A methionine on one of the target's helices sat at the heart of this site, flanked by glutamates and close to strands rich in aromatic side chains. The target was a phage protein from Staphylococcaceae, and the binder was a nanobody.

Target sequence: MKIKRKVQKNLPQLIEWVWKNGMRNIQYVCDNFESKSVVFNNEGKSEFSEHYSYSPEDTFTVEVEEEIDEETKLGLLLDHFINPYGQHYVGNIYQNRSINDVLEENDEMEISTNSIHLFDKETKEFILIWRDGKLVE

Starting nanobody: QVQLVESGGGLVQAGGSLRLSCAASGISSTINHVGWYRQAPGKERELVAGIVLITGSTYYADSVKGRFTISRDNAKNTVYLQMNSLKPEDTAVYYCAARFLEDYGKAYWGQGTQVTVSS

Here is the predicted structure of the unmutated complex.
Amino acid sequence: MKIKRKVQKNLPQLIEWVWKNGMRNIQYVCDNFESKSVVFNNEGKSEFSEHYSYSPEDTFTVEVEEEIDEETKLGLLLDHFINPYGQHYVGNIYQNRSINDVLEENDEMEISTNSIHLFDKETKEFILIWRDGKLVE
Amino acid sequence: QVQLVESGGGLVQAGGSLRLSCAASGISSTINHVGWYRQAPGKERELVAGIVLITGSTYYADSVKGRFTISRDNAKNTVYLQMNSLKPEDTAVYYCAARFLEDYGKAYWGQGTQVTVSS
Repeated sequence: MKIKRKVQKNLPQLIEWVWKNGMRNIQYVCDNFESKSVVFNNEGKSEFSEHYSYSPEDTFTVEVEEEIDEETKLGLLLDHFINPYGQHYVGNIYQNRSINDVLEENDEMEISTNSIHLFDKETKEFILIWRDGKLVE
Repeated sequence: QVQLVESGGGLVQAGGSLRLSCAASGISSTINHVGWYRQAPGKERELVAGIVLITGSTYYADSVKGRFTISRDNAKNTVYLQMNSLKPEDTAVYYCAARFLEDYGKAYWGQGTQVTVSS
């Protein structure tokens, strides 16, 4: 399963990420100062705004695709579980856990996992990632 | 070493009350979810009540609704099961199981406390 996430990078991280992925003809603006930007030209070389100094605190937001499976450790998960009496509840919160971790922990508590959402800290949104025994596609 | 210790069990007449405690020691993490379970001789263990501590949601088996109440003391890392209007059918060993917010992937089980309800 692939999910899209927004990630903040500082300047060294941005350059490394762009060059590693071979990206060209793209511009990123500083999150806190829209006139401060980095351009990666048609040769993939970095070009900086002429009138600005860049600092370690400068951040740039990029959108990344992340491949996940049932074993991938994820930052923050929320479950929807069903007790043995068929009642539905939201939801335990899990930090730095995989889908399989959630399933095993609920099984140990004798509750069933109905669905799992991943919390995206940047967008403040929940993303449904698992339901009815399988990854969502 | 994380330990869960149940207490408050005993012998009580039908219609009486008991309050069970589940106390955690050996861990500084916040309790995330607690379930109370019971097992009578020759029967399968059954979930009786649970609490999701972050949301405050509680749930109960139909057989105990209106009679049992689960609650928490956040300062003591302790969860309680108040059992009112007890019946002989409530006779069992009662167990708590807990998960902690910061304890990776682990549920802990207590050793159990006997509850006996006489007619």

Every structure here was computed, and every verdict rests on a prediction rather than a measured affinity. Numbering runs sequentially along each chain, with no antibody scheme applied.

That methionine, target M109, began surrounded by the binder's H33, Y37, A97 and R99. The binder's CDR2 covered target F81, Y89 and I93, while its framework reached target P84, Y85 and E110. Each mutant was made from the best design so far, the incumbent, and compared with it.

With Y59W in CDR2, predicted recognition of the target continued about unaltered. The tyrosine had rested against target F81, N83 and Y89, and tryptophan kept the aromatic partners but lost N83. Binder N32 moved its hydrogen bond from the backbone of target I93 to target N92, which binder H33 released. Either ring seemed to suit this aromatic patch, and the tyrosine stayed.

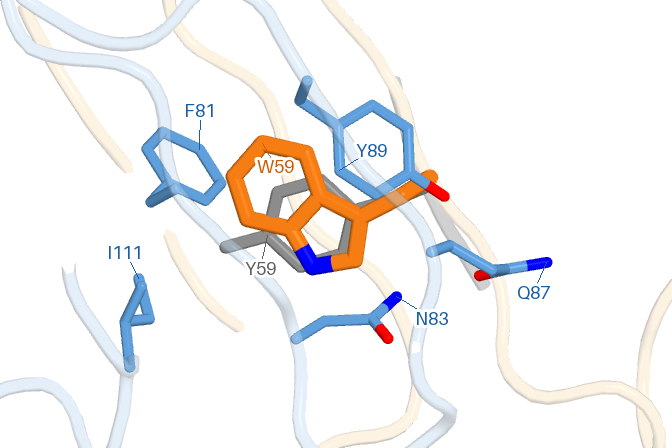
Y59W near target F81, N83 and Y89, with the old side chain in gray, the new one in orange and target residues in blue. The close-ups each come from a single predicted structure, whose polar contacts are dashed; the description keeps to bonds found in a majority of the models.

T58I, also in CDR2, appeared to improve predicted binding, and became the incumbent. Threonine and isoleucine both only grazed target Y89. Binder V52 and T55 picked up target N92 and V90, respectively, and binder N32 again switched to N92. Much the same shifts had accompanied Y59W, so the contacts did not explain the gain.

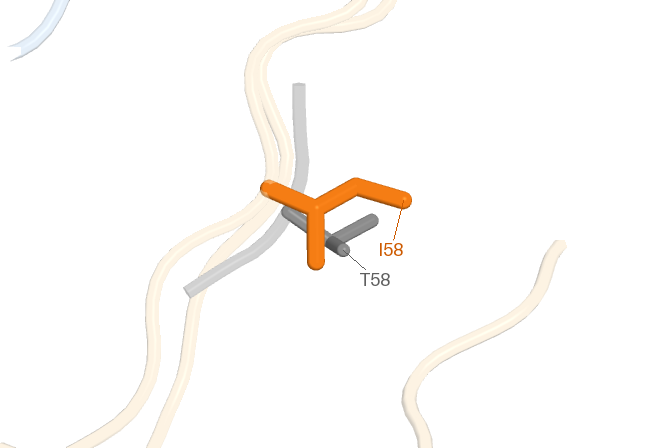
T58I, with no target residue close enough to be drawn.

The next change was V52I in CDR2, and what followed for modelled binding was no net effect. Valine lay against target G91 and N92, and the longer isoleucine also reached target F81. There was apparently room for another carbon but no reward for it, so valine remained.

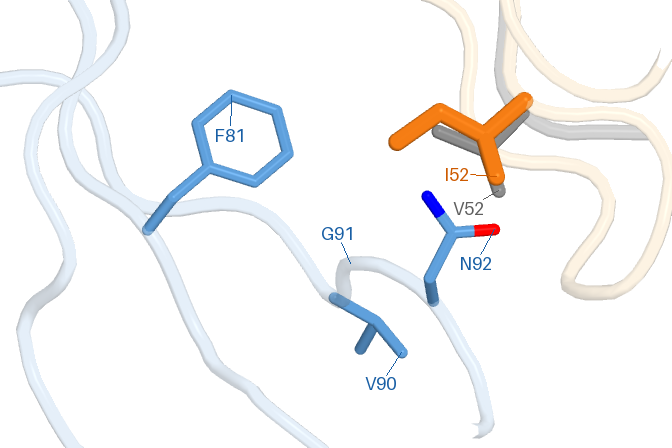
V52I beside target F81, V90, G91 and N92.

After N32D in CDR1, S57T in CDR2, and A97V and G105R in CDR3, predicted affinity was greatly reduced. The discarded mutant had no reliable pose from which to read contacts. Previously, N32 had hydrogen-bonded to target N92 and S57 to the backbone of target V90. Binder A97 had touched target M109, and G105 had skimmed target R97, E105 and E108. Aspartate lacks asparagine's side-chain donor, and arginine adds much bulk, but no single change could be blamed.

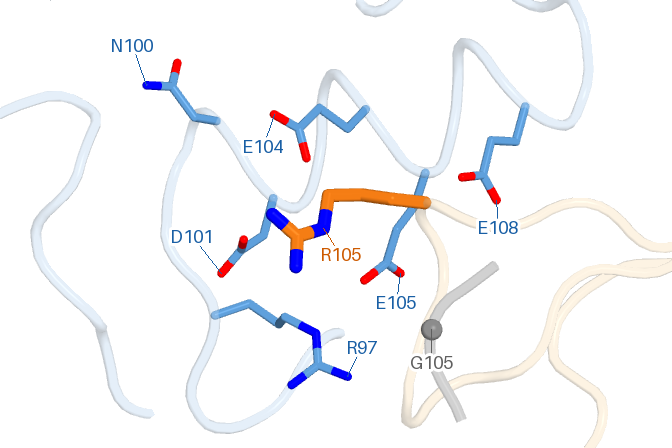
G105R laid onto the incumbent's pose, near target R97, D101, E105 and E108.

When A97I was made at the base of CDR3, recognition was expected to stay about the same. Isoleucine met target M109 just as alanine had, a natural nonpolar pairing. Framework contacts with target P84 and E110 appeared, but binder R99 lost its hydrogen bond to target Y94, and binder A107 lost hold of target E108 and M109. The gains and losses may have cancelled, and alanine was retained.

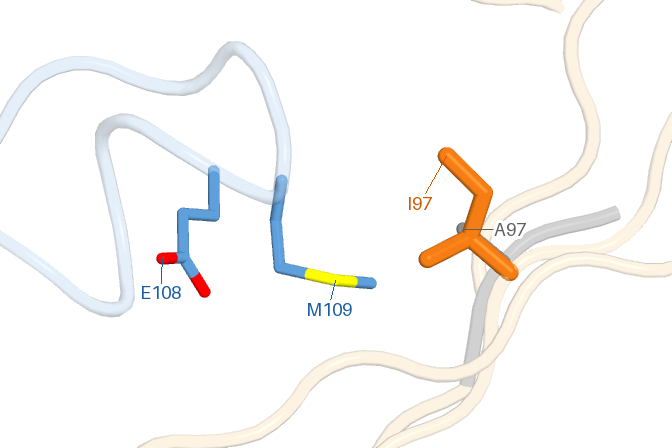
A97I next to target E108 and M109.

V34A in CDR1 together with L101V in CDR3 appeared to improve modelled binding, and both were carried forward. Binder position 34 made only marginal contact with target M109 before and after, and neither residue at binder position 101 held a steady contact. The smaller side chains may have helped the loops settle, but the contacts offered no explanation and neither change was tested alone.

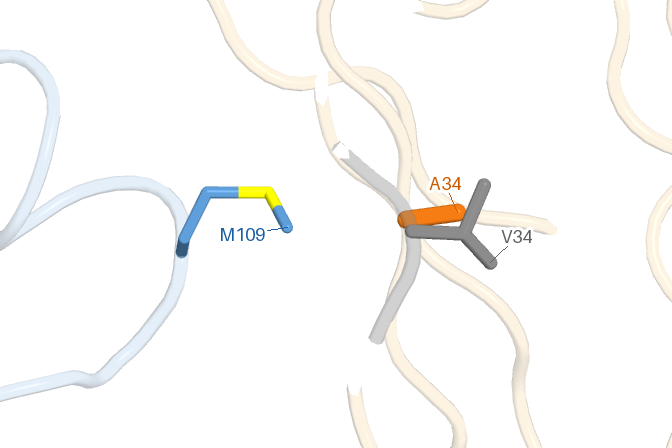
V34A near target M109.

The binder then received G105P in CDR3, with no net effect on predicted binding. Glycine had brushed target E105 and E108, and proline brushed only the latter. Binder R99 traded its hydrogen bond to target Y94 for a salt bridge with target E108, and binder Y37 gained packing against target M109. A stiffer backbone seemed acceptable here, but the incumbent stood.

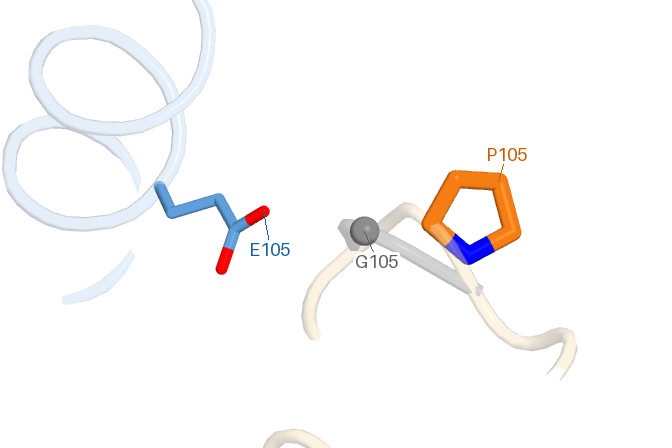
G105P near target E105.

Predicted affinity after R99Q in CDR3 was improved, making this mutant the incumbent. Arginine had formed a salt bridge with target E105, a hydrogen bond with target Y94, and packing contacts that included target M109. Glutamine gave up E105, kept Y94 and M109, and added a hydrogen bond to target N106. Binder N32 settled against target N92 and I93, while binder V52 left N92 and binder T55 left target V90 and G91. A shorter amide, able both to donate and to accept hydrogen bonds, probably fitted this spot better than a long cation, despite the acids nearby.

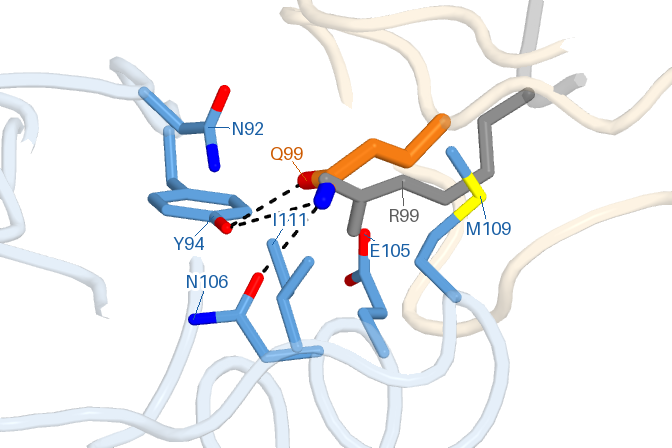
R99Q among target N92, Y94, E105, N106, M109 and I111.

Once I54P and S57Y in CDR2 were combined with V101T and A107M in CDR3, predicted recognition deteriorated sharply. No trustworthy pose emerged, and the mutant was dropped. In the incumbent, I54 had leaned on target I93 and S57 on target Y89. V101 had by now lain against target I93 and Q95, with backbone hydrogen bonds to target Q95 and R97, and A107 had sat close against target E108 and M109. Proline could have distorted CDR2, or the larger side chains could have crowded the interface, but these possibilities were not separated.

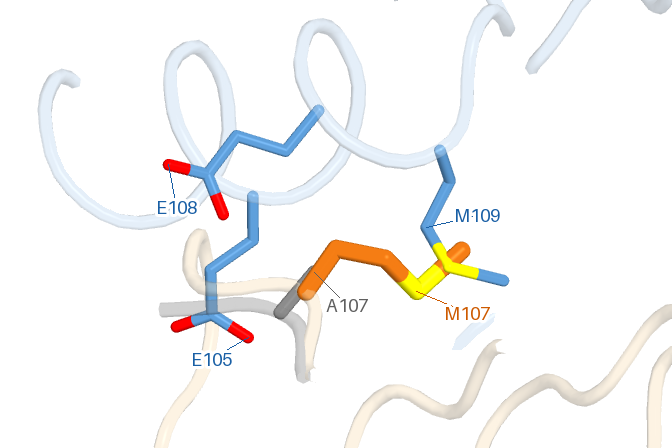
A107M laid onto the incumbent's pose, near target E105, E108 and M109.

A34S in CDR1 appeared to impair predicted binding severely, and was rejected. Alanine had hardly reached target M109, and the serine mutant could not be placed with confidence. This position usually points into a nanobody's core. Since both valine and alanine had been accommodated, a plausible reading was that a buried hydroxyl unsettled the support for CDR1.

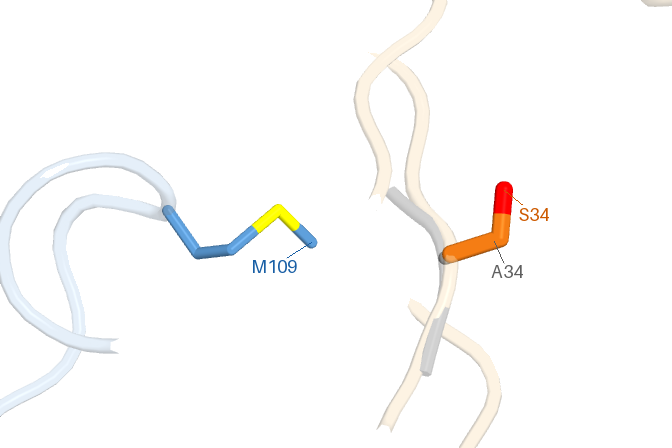
A34S laid onto the incumbent's pose, near target M109.

The binder was changed by I54L and I58T in CDR2, plus D103G and K106R in CDR3. Modelled binding was enhanced, and all four were kept, which restored the original T58. Isoleucine 54 had packed against target I93, whereas leucine only skirted target L78 and G91. Position 58 stayed at the edge of target Y89. D103 had lightly touched target Q95, N96 and R97, and glycine only R97, while lysine and arginine at 106 both hovered near target E105 and E108. Binder E102 gained packing on target Q95. Removing an acid and loosening the loop might have helped against this acidic target, but the credit belonged to the set.

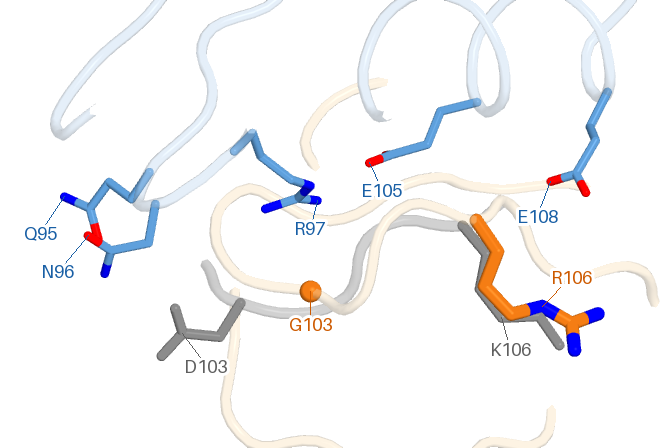
D103G and K106R near target Q95, N96, R97, E105 and E108.

Computed affinity after E102S in CDR3 was essentially unchanged. Glutamate had lain against target Q95, and serine hydrogen-bonded to it instead. The two ways of meeting that glutamine seemed interchangeable, and E102 stayed.

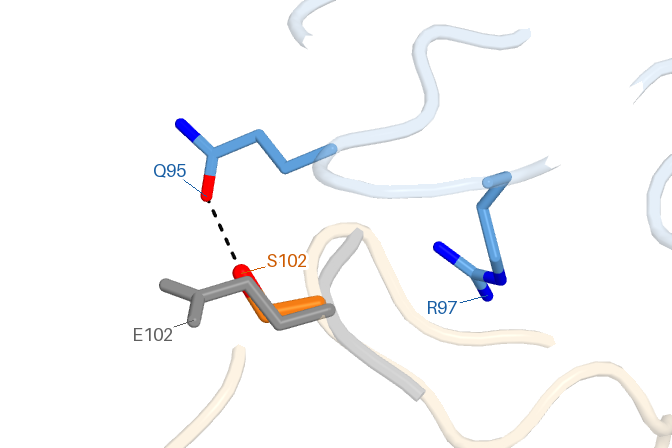
E102S beside target Q95 and R97.

With V101S and A107R in CDR3, recognition was predicted to deteriorate markedly, so the incumbent was kept. Serine preserved valine's backbone hydrogen bonds to target Q95 and R97 but lost its packing against Q95. Arginine preserved alanine's backbone bond to target E108 and its contact with target M109, and also pressed against E108 without forming a salt bridge. Elsewhere, binder L54 gained target G91, but hydrogen bonds vanished between binder H33 and target N92, and between binder W109 and the backbone of target E108. Lost nonpolar packing, added bulk or both could have been responsible.

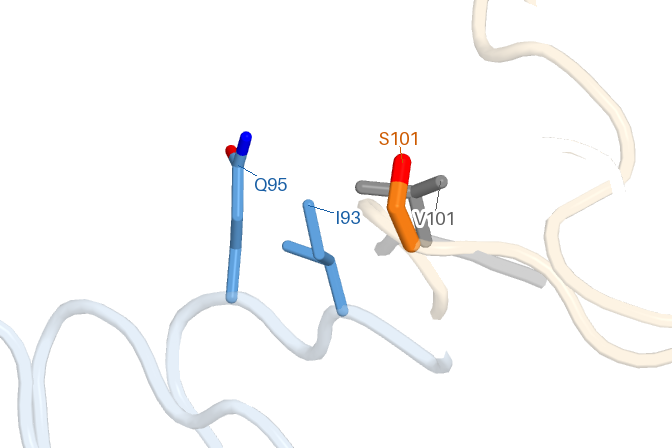
V101S near target I93 and Q95.

H33S in CDR1 with A97F in CDR3 appeared to impair modelled binding greatly, and the pair was set aside without a credible pose. The histidine had nestled among target F81, N92, M109 and I111 and hydrogen-bonded to N92, a space serine could scarcely fill. Binder A97 had only just touched target M109. Isoleucine had been tolerated there earlier, but a rigid phenyl ring may have been too much. Either change could have done the damage.

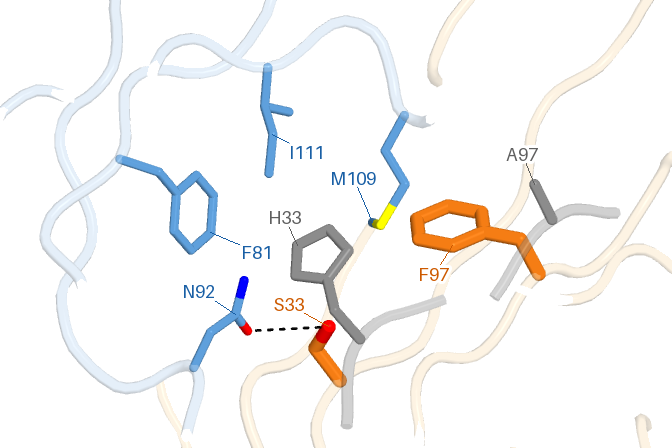
H33S and A97F among target F81, N92, M109 and I111.

The binder was given Y104P in CDR3, and no net effect on binding was predicted. Neither residue made lasting contact with the target, although binder A107 gained packing against target E108. The tyrosine seemed dispensable by this stage, but proline offered no advantage and was not adopted.

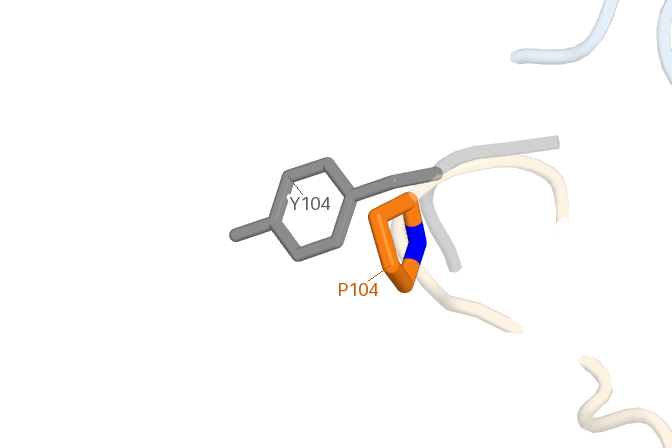
Y104P, with no target residue near enough to be shown.

The best design overall therefore carried V34A, I54L, R99Q, L101V, D103G and K106R. It was predicted to bind far better than the starting nanobody, with a confidently modelled interface.

Final nanobody: QVQLVESGGGLVQAGGSLRLSCAASGISSTINHAGWYRQAPGKERELVAGIVLLTGSTYYADSVKGRFTISRDNAKNTVYLQMNSLKPEDTAVYYCAAQFVEGYGRAYWGQGTQVTVSS

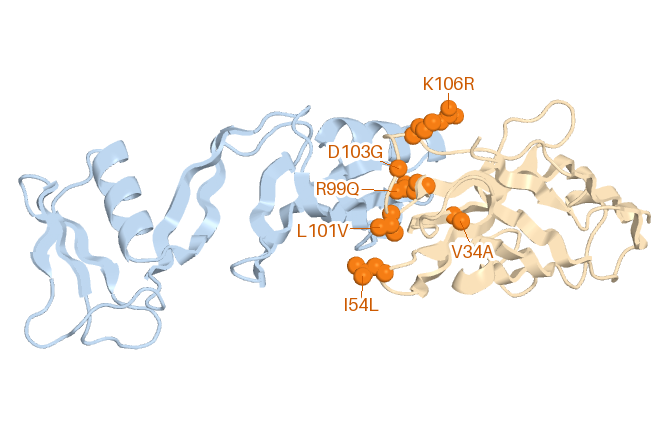
The whole final complex, with the target in pale blue, the binder in pale orange and side chains that differ from the start as orange spheres.

The predictions favored a binder that enclosed target M109, using a ring at H33, the aromatic Y37, and a neutral amide at position 99 that also hydrogen-bonded to target Y94 and N106. They favored an aromatic at binder position 59 against target F81 and Y89, valine or isoleucine at 52, and a small nonpolar residue at 34. Binder N32 held target N92 and I93, while V101 and A107 supplied compact side chains and backbone hydrogen bonds to target Q95, R97 and E108. In the framework, R45 paired with target E110, and L47 and A61 held the target's P84 and Y85 loop, though none of these was varied.

Binder positions 102, 104 and 105 accepted the single substitutions tried, and extra bulk at 52, 59 or 97 earned nothing. The clearest thing the predictions advised against was serine at 34. On weaker evidence, because the changes came in combinations, they also discouraged shrinking H33, replacing S57, making 101 polar, putting an acid at 32 or proline at 54, and placing phenylalanine at 97 or a long side chain at 107.